# Mutating a minibinder against a Saccharothrix N-acetyltransferase

The target was an N-acetyltransferase from Saccharothrix.

Target sequence: MTSNEPWARTERLELRRWAPEHLAELRALAVLPEIVRYVGDGRPWSESTVTTRHREVLEHWRRQGFGWLAAHDGTGAFVGLVAVTRRSGEDSGIGVPAVEVGYWVVPGAWGRGYGTEATGAVVAEVFARGHADLLVARYDPANTASGRLLAKLSFTPHHVVDGERPLAYTVLARPDR

Starting binder sequence: MKVSKKEMTYEEIEEELAGMSYLEKVEYLGKLSKVNPKSFFKYRKELRRRAGRDPDNDRQDRI

Predicted structure:
Amino acid sequence: MTSNEPWARTERLELRRWAPEHLAELRALAVLPEIVRYVGDGRPWSESTVTTRHREVLEHWRRQGFGWLAAHDGTGAFVGLVAVTRRSGEDSGIGVPAVEVGYWVVPGAWGRGYGTEATGAVVAEVFARGHADLLVARYDPANTASGRLLAKLSFTPHHVVDGERPLAYTVLARPDR
Amino acid sequence: MKVSKKEMTYEEIEEELAGMSYLEKVEYLGKLSKVNPKSFFKYRKELRRRAGRDPDNDRQDRI
Repeated sequence: MTSNEPWARTERLELRRWAPEHLAELRALAVLPEIVRYVGDGRPWSESTVTTRHREVLEHWRRQGFGWLAAHDGTGAFVGLVAVTRRSGEDSGIGVPAVEVGYWVVPGAWGRGYGTEATGAVVAEVFARGHADLLVARYDPANTASGRLLAKLSFTPHHVVDGERPLAYTVLARPDR
Repeated sequence: MKVSKKEMTYEEIEEELAGMSYLEKVEYLGKLSKVNPKSFFKYRKELRRRAGRDPDNDRQDRI
């Protein structure tokens, strides 16, 4: 029986398992230059990339029992997403398996702390549910908003890949029990 | 934790990691990236190569 209960709640948000109906929300975000500026090659996603990533996220949920969360506010409006993905040692960037975390907030909702609120709740719940012992996040250092958010959530530096489009890798270990 | 400043092969790094716990591996590789970046990045590239990935491509459509 499919439950309509959210995966987690915050003061202002419901965090729901990524579902087939979220394809439209992903499509709308991924074509926005201000959303994808620091992702991949920085260009808006093609329809093929959108549909492939959406399918992979649905598959990840089936295989792993966790994955991307869609964030909705109290009116039911989509506010953004928190990406959560299990990575092998060769794909994590840090040489060991880890769960990777990322986030997008719809531009109309920027500046209201939603990114920190949603991402923080997902991080806490991922640890509480036992899905990860270590989280990794990667971001372009020029994206100072992401850097500040990750630092606020206690992620700490691991290394930086230099180049034309640099990437900073940061980590967060599950708190001691 | 001690991290060598001398150039290391993929196999030598794997040998160092073999006796470590998961979190020790994380700490070791983080320190290796600072103390011995040439060996660290060579190790990262080789992990990708052995897995059939492009050894030079860190950028995926990630968020």

All structures and outcomes below were computed, and none has been tested in the laboratory.

## 1. K25R

The first step changed K25, in the binder's second helix, where it only grazed target V96. The mutation was predicted to be very harmful, and the starting design was retained. The variant could not be placed reliably on the target. Arginine keeps lysine's charge but has a bulkier tip; the faint original contact did not explain so large an effect.

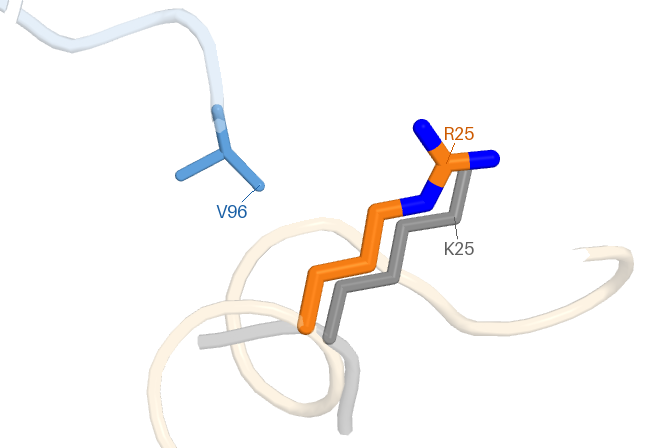
K25R near target V96, with the variant laid onto the earlier pose; the old side chain is gray, the new one orange and target residues blue. These views use one predicted model apiece and draw its polar contacts as dashes; a bond that most other predictions lack is treated as absent in the text.

## 2. L29K

Binder L29, one turn along that helix, rested against target G95. With lysine there, the modelled interface deteriorated, so the mutation was dropped. K29 hydrogen-bonded to the backbone of G95, and binder R53 gained contact with target E90. Glycine leaves its backbone exposed, and covering it with a nonpolar side chain was probably worth more than the new bond.

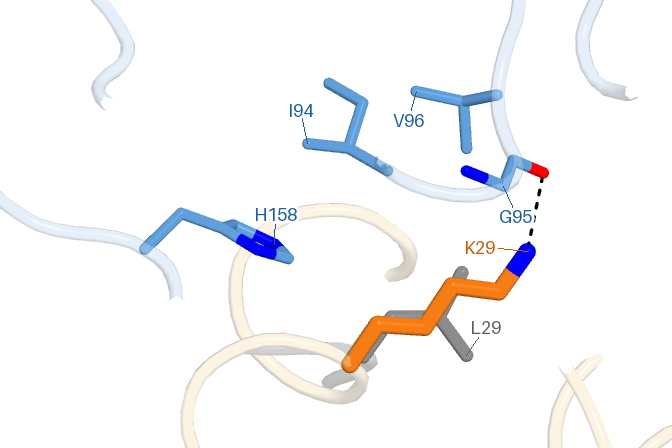
L29K with target I94, G95, V96 and H158.

## 3. Q60E

Q60, in the binder's C-terminal tail, lightly brushed target G40. Q60E was predicted to be helpful, and the variant became the best design so far. Residue 60 now formed a backbone-to-backbone hydrogen bond with G40. Because that bond did not involve the new carboxylate, the benefit may have come indirectly, from how the tail settled.

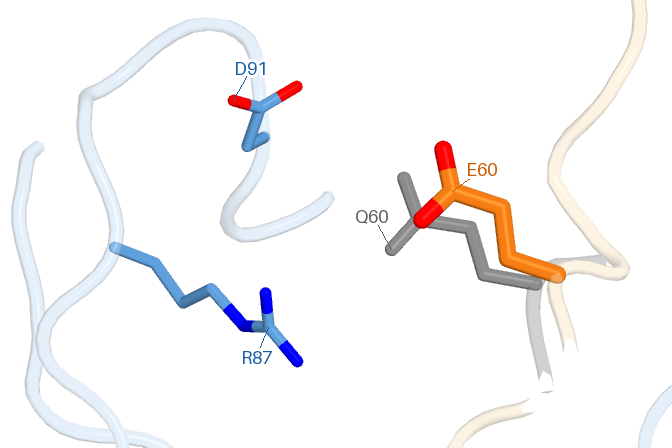
Q60E with target R87 and D91.

## 4. D58I/R62Q

Both mutations lay in the tail. D58 had only glancing contact with target R138, V161, L167 and Y169. R62 formed a salt bridge with target E100 and a hydrogen bond to the backbone of D91, but also lay against the like-charged R87 and R138.

The modelled interface improved, and both mutations were carried forward. I58 skimmed R138 and Y169, while Q62 rested against R138. Binder R48 gained target E90, and binder D61 lost target W45 and R53, along with an unfavorable approach to D41. Relief of charge repulsion was a plausible cause, though neither mutation could be credited alone.

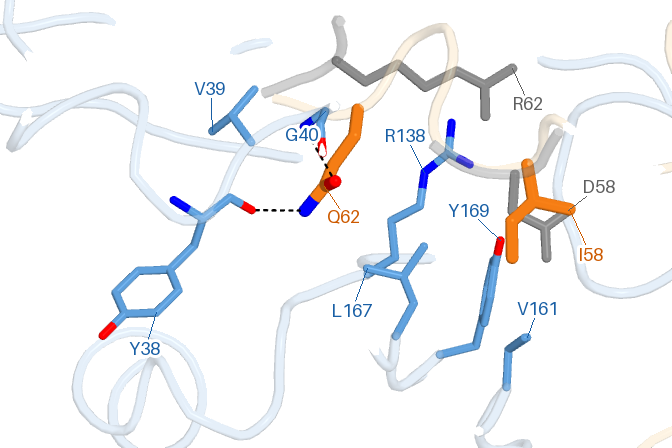
D58I/R62Q with target Y38, V39, G40, R138, V161, L167 and Y169.

## 5. I58V/I63E

Binder I58 lightly touched target R138 and Y169, while the terminal I63 nestled among target W45, W68, A83 and W104. This pair was predicted to be severely harmful and was discarded. No dependable binding arrangement emerged. Placing a carboxylate among nonpolar side chains was the likelier problem, but the shortening at position 58 was not tested separately.

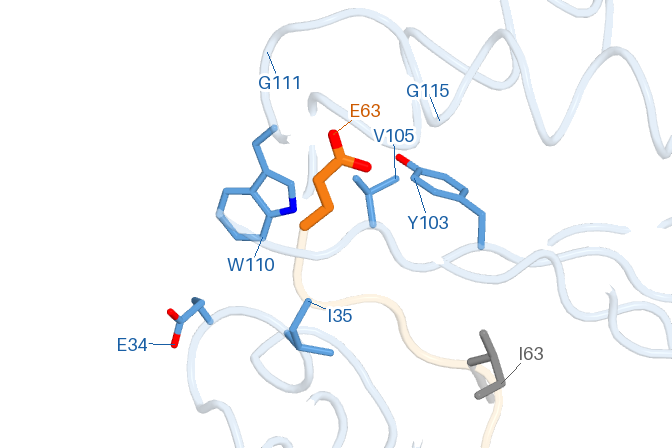
I63E, with the variant laid onto the earlier pose, shown with target E34, I35, Y103, V105, W110, G111 and G115.

## 6. F41W

F41, in the binder's third helix, lay against target H159 and V161. Tryptophan was predicted to be harmless but no improvement, so phenylalanine stayed. W41 kept V161 and lost H159, while binder R44 gained a hydrogen bond to target Y169. The site seemed to accept a larger ring without rewarding it.

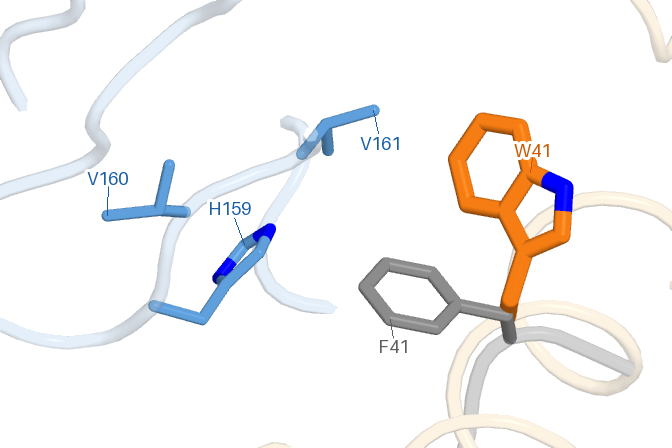
F41W with target H159, V160 and V161.

## 7. D61E

In the best design so far, binder D61 lay against target R87, forming a salt bridge and a backbone hydrogen bond. Lengthening it to glutamate was predicted to be harmful, and aspartate was kept. E61 contacted target V39 instead, and binder R53 gained contact with target D91. With the charge unchanged, the longer side chain probably fitted this stretch of the tail less well.

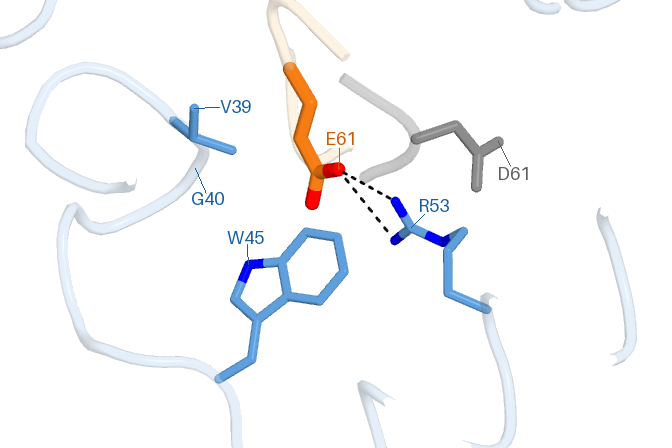
D61E, with the old binder laid onto the new pose, shown with target V39, G40, W45 and R53.

## 8. Y22D

Y22, in the binder's second helix, touched target V96, P97, D133 and L134 and hydrogen-bonded to the backbone of P97. With aspartate in its place, the modelled interface improved, giving a new best design so far.

D22 retained only V96. However, binder L23 now reached target L134, and binder V26 reached I94 and V96, while binder S33 and R48 lost some contact with target H159 and E90, respectively. Removing the bulky ring may have let the helix seat its other nonpolar side chains better.

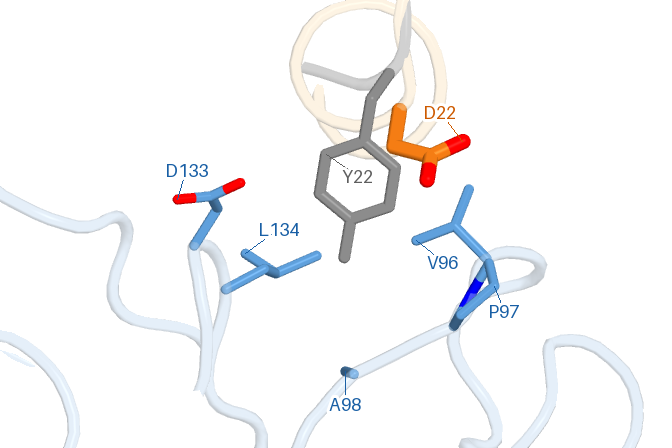
Y22D with target V96, P97, A98, D133 and L134.

## 9. R59D

R59, in the binder's tail, hydrogen-bonded to the backbone of target Y38, G40, R165 and P166. It also touched L167 and formed a salt bridge with D140, although it sat near the positive charge of R165.

Reversing its charge left the modelled interface about as good as before, and the mutation was not adopted. D59 kept only L167; binder I58 lost that residue, and binder R48 regained target E90. Relief of repulsion from R165 may have offset the lost bonds.

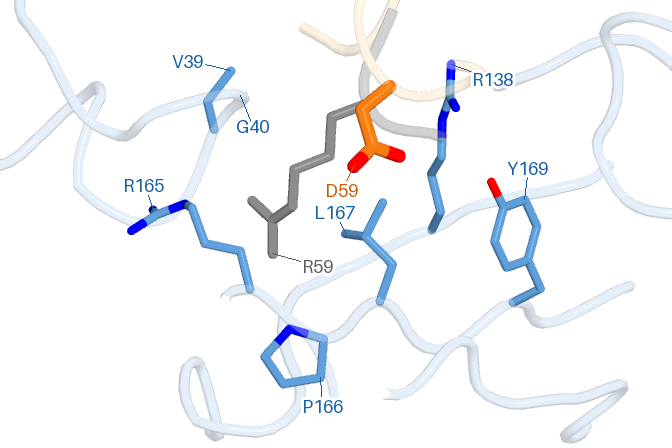
R59D with target V39, G40, R138, R165, P166, L167 and Y169.

## 10. F41Y

This step returned to binder F41 and its contacts with target H159 and V161. The predicted effect of tyrosine was neutral, so F41 remained. Y41 kept both neighbors and added V160, including a hydrogen bond to its backbone, while binder R44 reached target V161. As with tryptophan, an aromatic ring appeared to be enough.

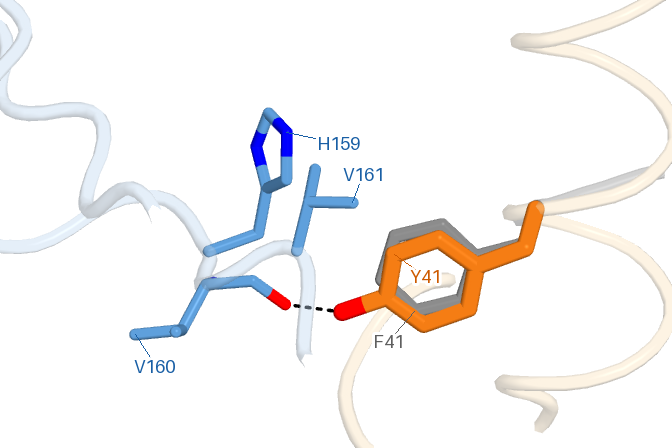
F41Y with target H159, V160 and V161.

## 11. Q62Y

Binder Q62 now hydrogen-bonded to the backbone of target Y38 and G40 and touched V39 and R138. Q62Y was predicted to be harmless, with no gain, and was set aside.

Y62 kept the Y38 bond and lay against R138 and L167. Binder R59 lost its bonds to target D140 and P166, and binder D61 lost its salt bridge with R87. The ring's packing may have compensated, which suggested that this bridge alone did not explain step 7.

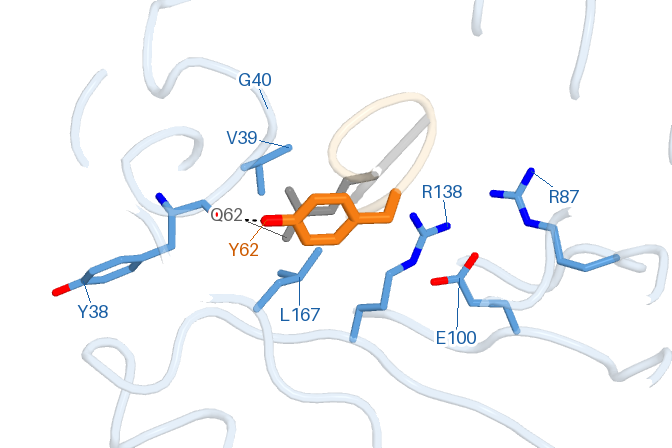
Q62Y with target Y38, V39, G40, R87, E100, R138 and L167.

## 12. L47D/E60A

L47, in the binder's third helix, leaned on target E90, and binder E60 now made a backbone hydrogen bond to target R138. The modelled interface deteriorated sharply, and neither mutation was kept.

D47 had no lasting contact, and A60 only brushed R138. The binder moved, separating its L29, F40 and F41 from target G95, H158 and V161, respectively. Repulsion between D47 and target E90 was plausible, but the loss of glutamate at position 60 could also have contributed.

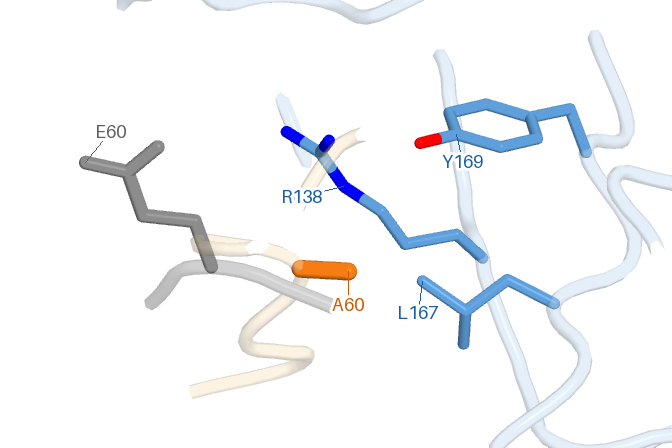
E60A, with the old binder laid onto the new pose, shown with target R138, L167 and Y169.

## 13. R44L

From the third helix, binder R44 hydrogen-bonded to target H159, Y169 and the backbone of G93. Leucine was predicted to be harmless, though without benefit, so arginine stayed. L44 only skimmed target G93, I94, G95 and H159, and binder D22 lost target V96. The arginine's bonds may have added little net stability, since polar groups must give up water to form them.

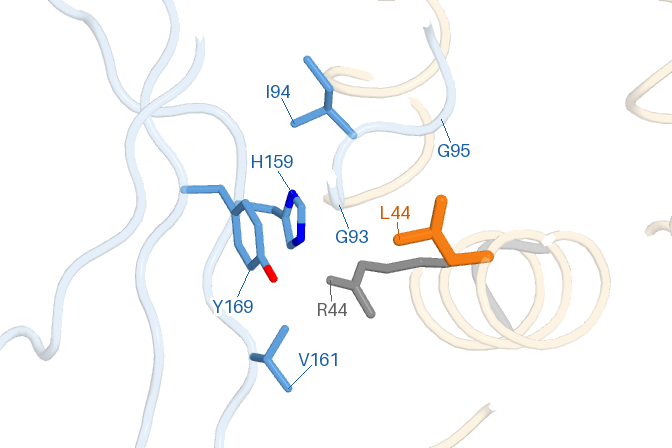
R44L with target G93, I94, G95, H159, V161 and Y169.

## 14. E7K/Q62Y

Binder E7, in a loop near the N-terminus, had no persistent target contact, while Q62 touched target Y38, V39, G40 and R138. The modelled interface was essentially no better or worse, and the pair was not taken forward.

K7 also stayed off the target, and Y62 repeated its contacts from step 11. Binder E60 lost its bond to target R138, and D61 again lost its bridge to target R87. Since Q62Y alone had been neutral, E7K probably mattered little.

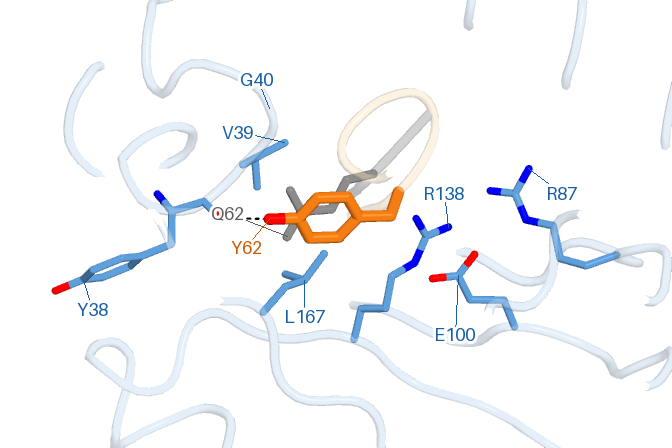
Q62Y with target Y38, V39, G40, R87, E100, R138 and L167.

## 15. A51R/D61G

A51, in the binder's third helix, touched target E90. Binder D61 was bonded to target R87 but lay near the like-charged E56. Together the mutations were predicted to be very harmful, and both were dropped.

R51 kept E90 and formed a salt bridge with target D91, while G61 hardly reached target E100. The binder sat differently: its R53 lost the bridge to D91, its D54 approached that acid, and its I58 lost target R138 and V161. Glycine may have loosened the tail, or R51 may have displaced binder R53; this step could not distinguish them.

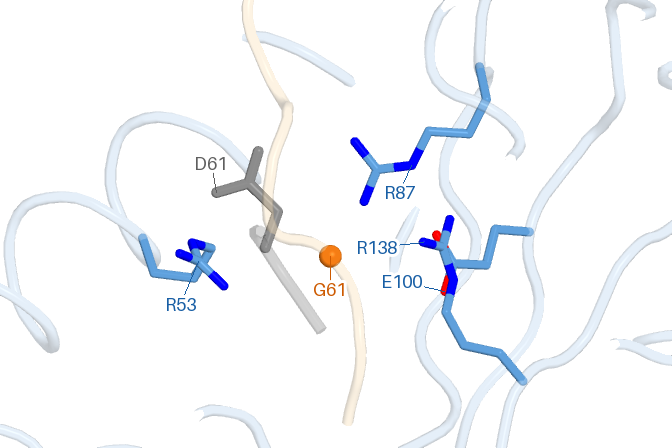
D61G with target R53, R87, E100 and R138.

## 16. L23A/F40N

Binder L23, in the second helix, contacted target L134, and F40, in the third, rested on target H158 and H159. The modelled interface deteriorated greatly, so the best design so far stood.

Neither A23 nor N40 held a lasting contact. Binder V26 lost target I94 and L134, and S33 lost its bond to H158. New contacts from binder R44 to target H159 and from R59 to D140 did not compensate, and binder R53 approached the like-charged target R87. Reduced nonpolar packing was the likely cause, though each mutation's share was unknown.

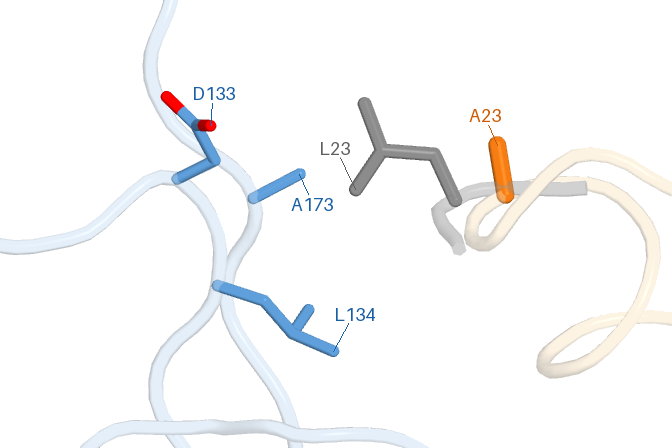
L23A with target D133, L134 and A173.

## The best design and what the target favors

The best design overall came from step 8 and carried Y22D/D58I/Q60E/R62Q. Its modelled interface was far better than the starting one and was predicted with confidence.

Final binder sequence: MKVSKKEMTYEEIEEELAGMSDLEKVEYLGKLSKVNPKSFFKYRKELRRRAGRDPDNIREDQI

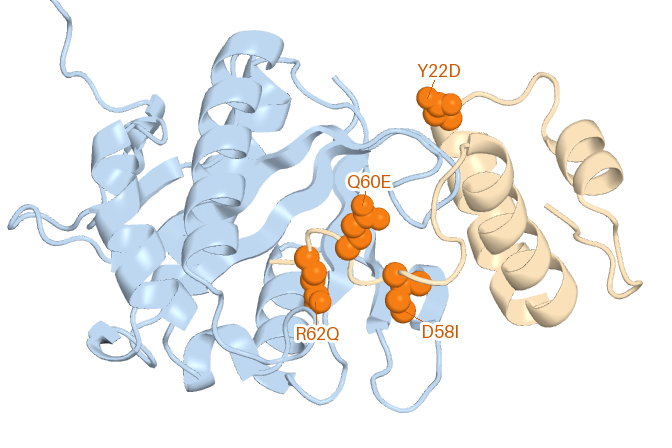
The whole final complex, with the target pale blue, the binder pale orange and side chains that differ from the start as orange spheres.

The predictions favored nonpolar helix surfaces, with binder L23, V26 and L29 against target I94, G95, V96 and L134, and F40 against H158 and H159. Position 22 did better with aspartate than tyrosine, and position 41 accepted every aromatic tried. Binder L47 and A51 lay against target E90, while R48 and R53 supplied positive charge to the acidic E90–D91 loop.

In the tail, the predictions favored I63 among target W68, A83 and W104, aspartate at 61, glutamate at 60, and the combination of I58 with an uncharged residue at 62 beside target R138. The many bonds of binder R44 and R59 could be traded away at little predicted cost.

The predictions argued against arginine at 25, lysine at 29 and glutamate at 61. On evidence from paired mutations only, they also discouraged acids at 47 or 63, A51R combined with glycine at 61, and shrinking L23 and F40.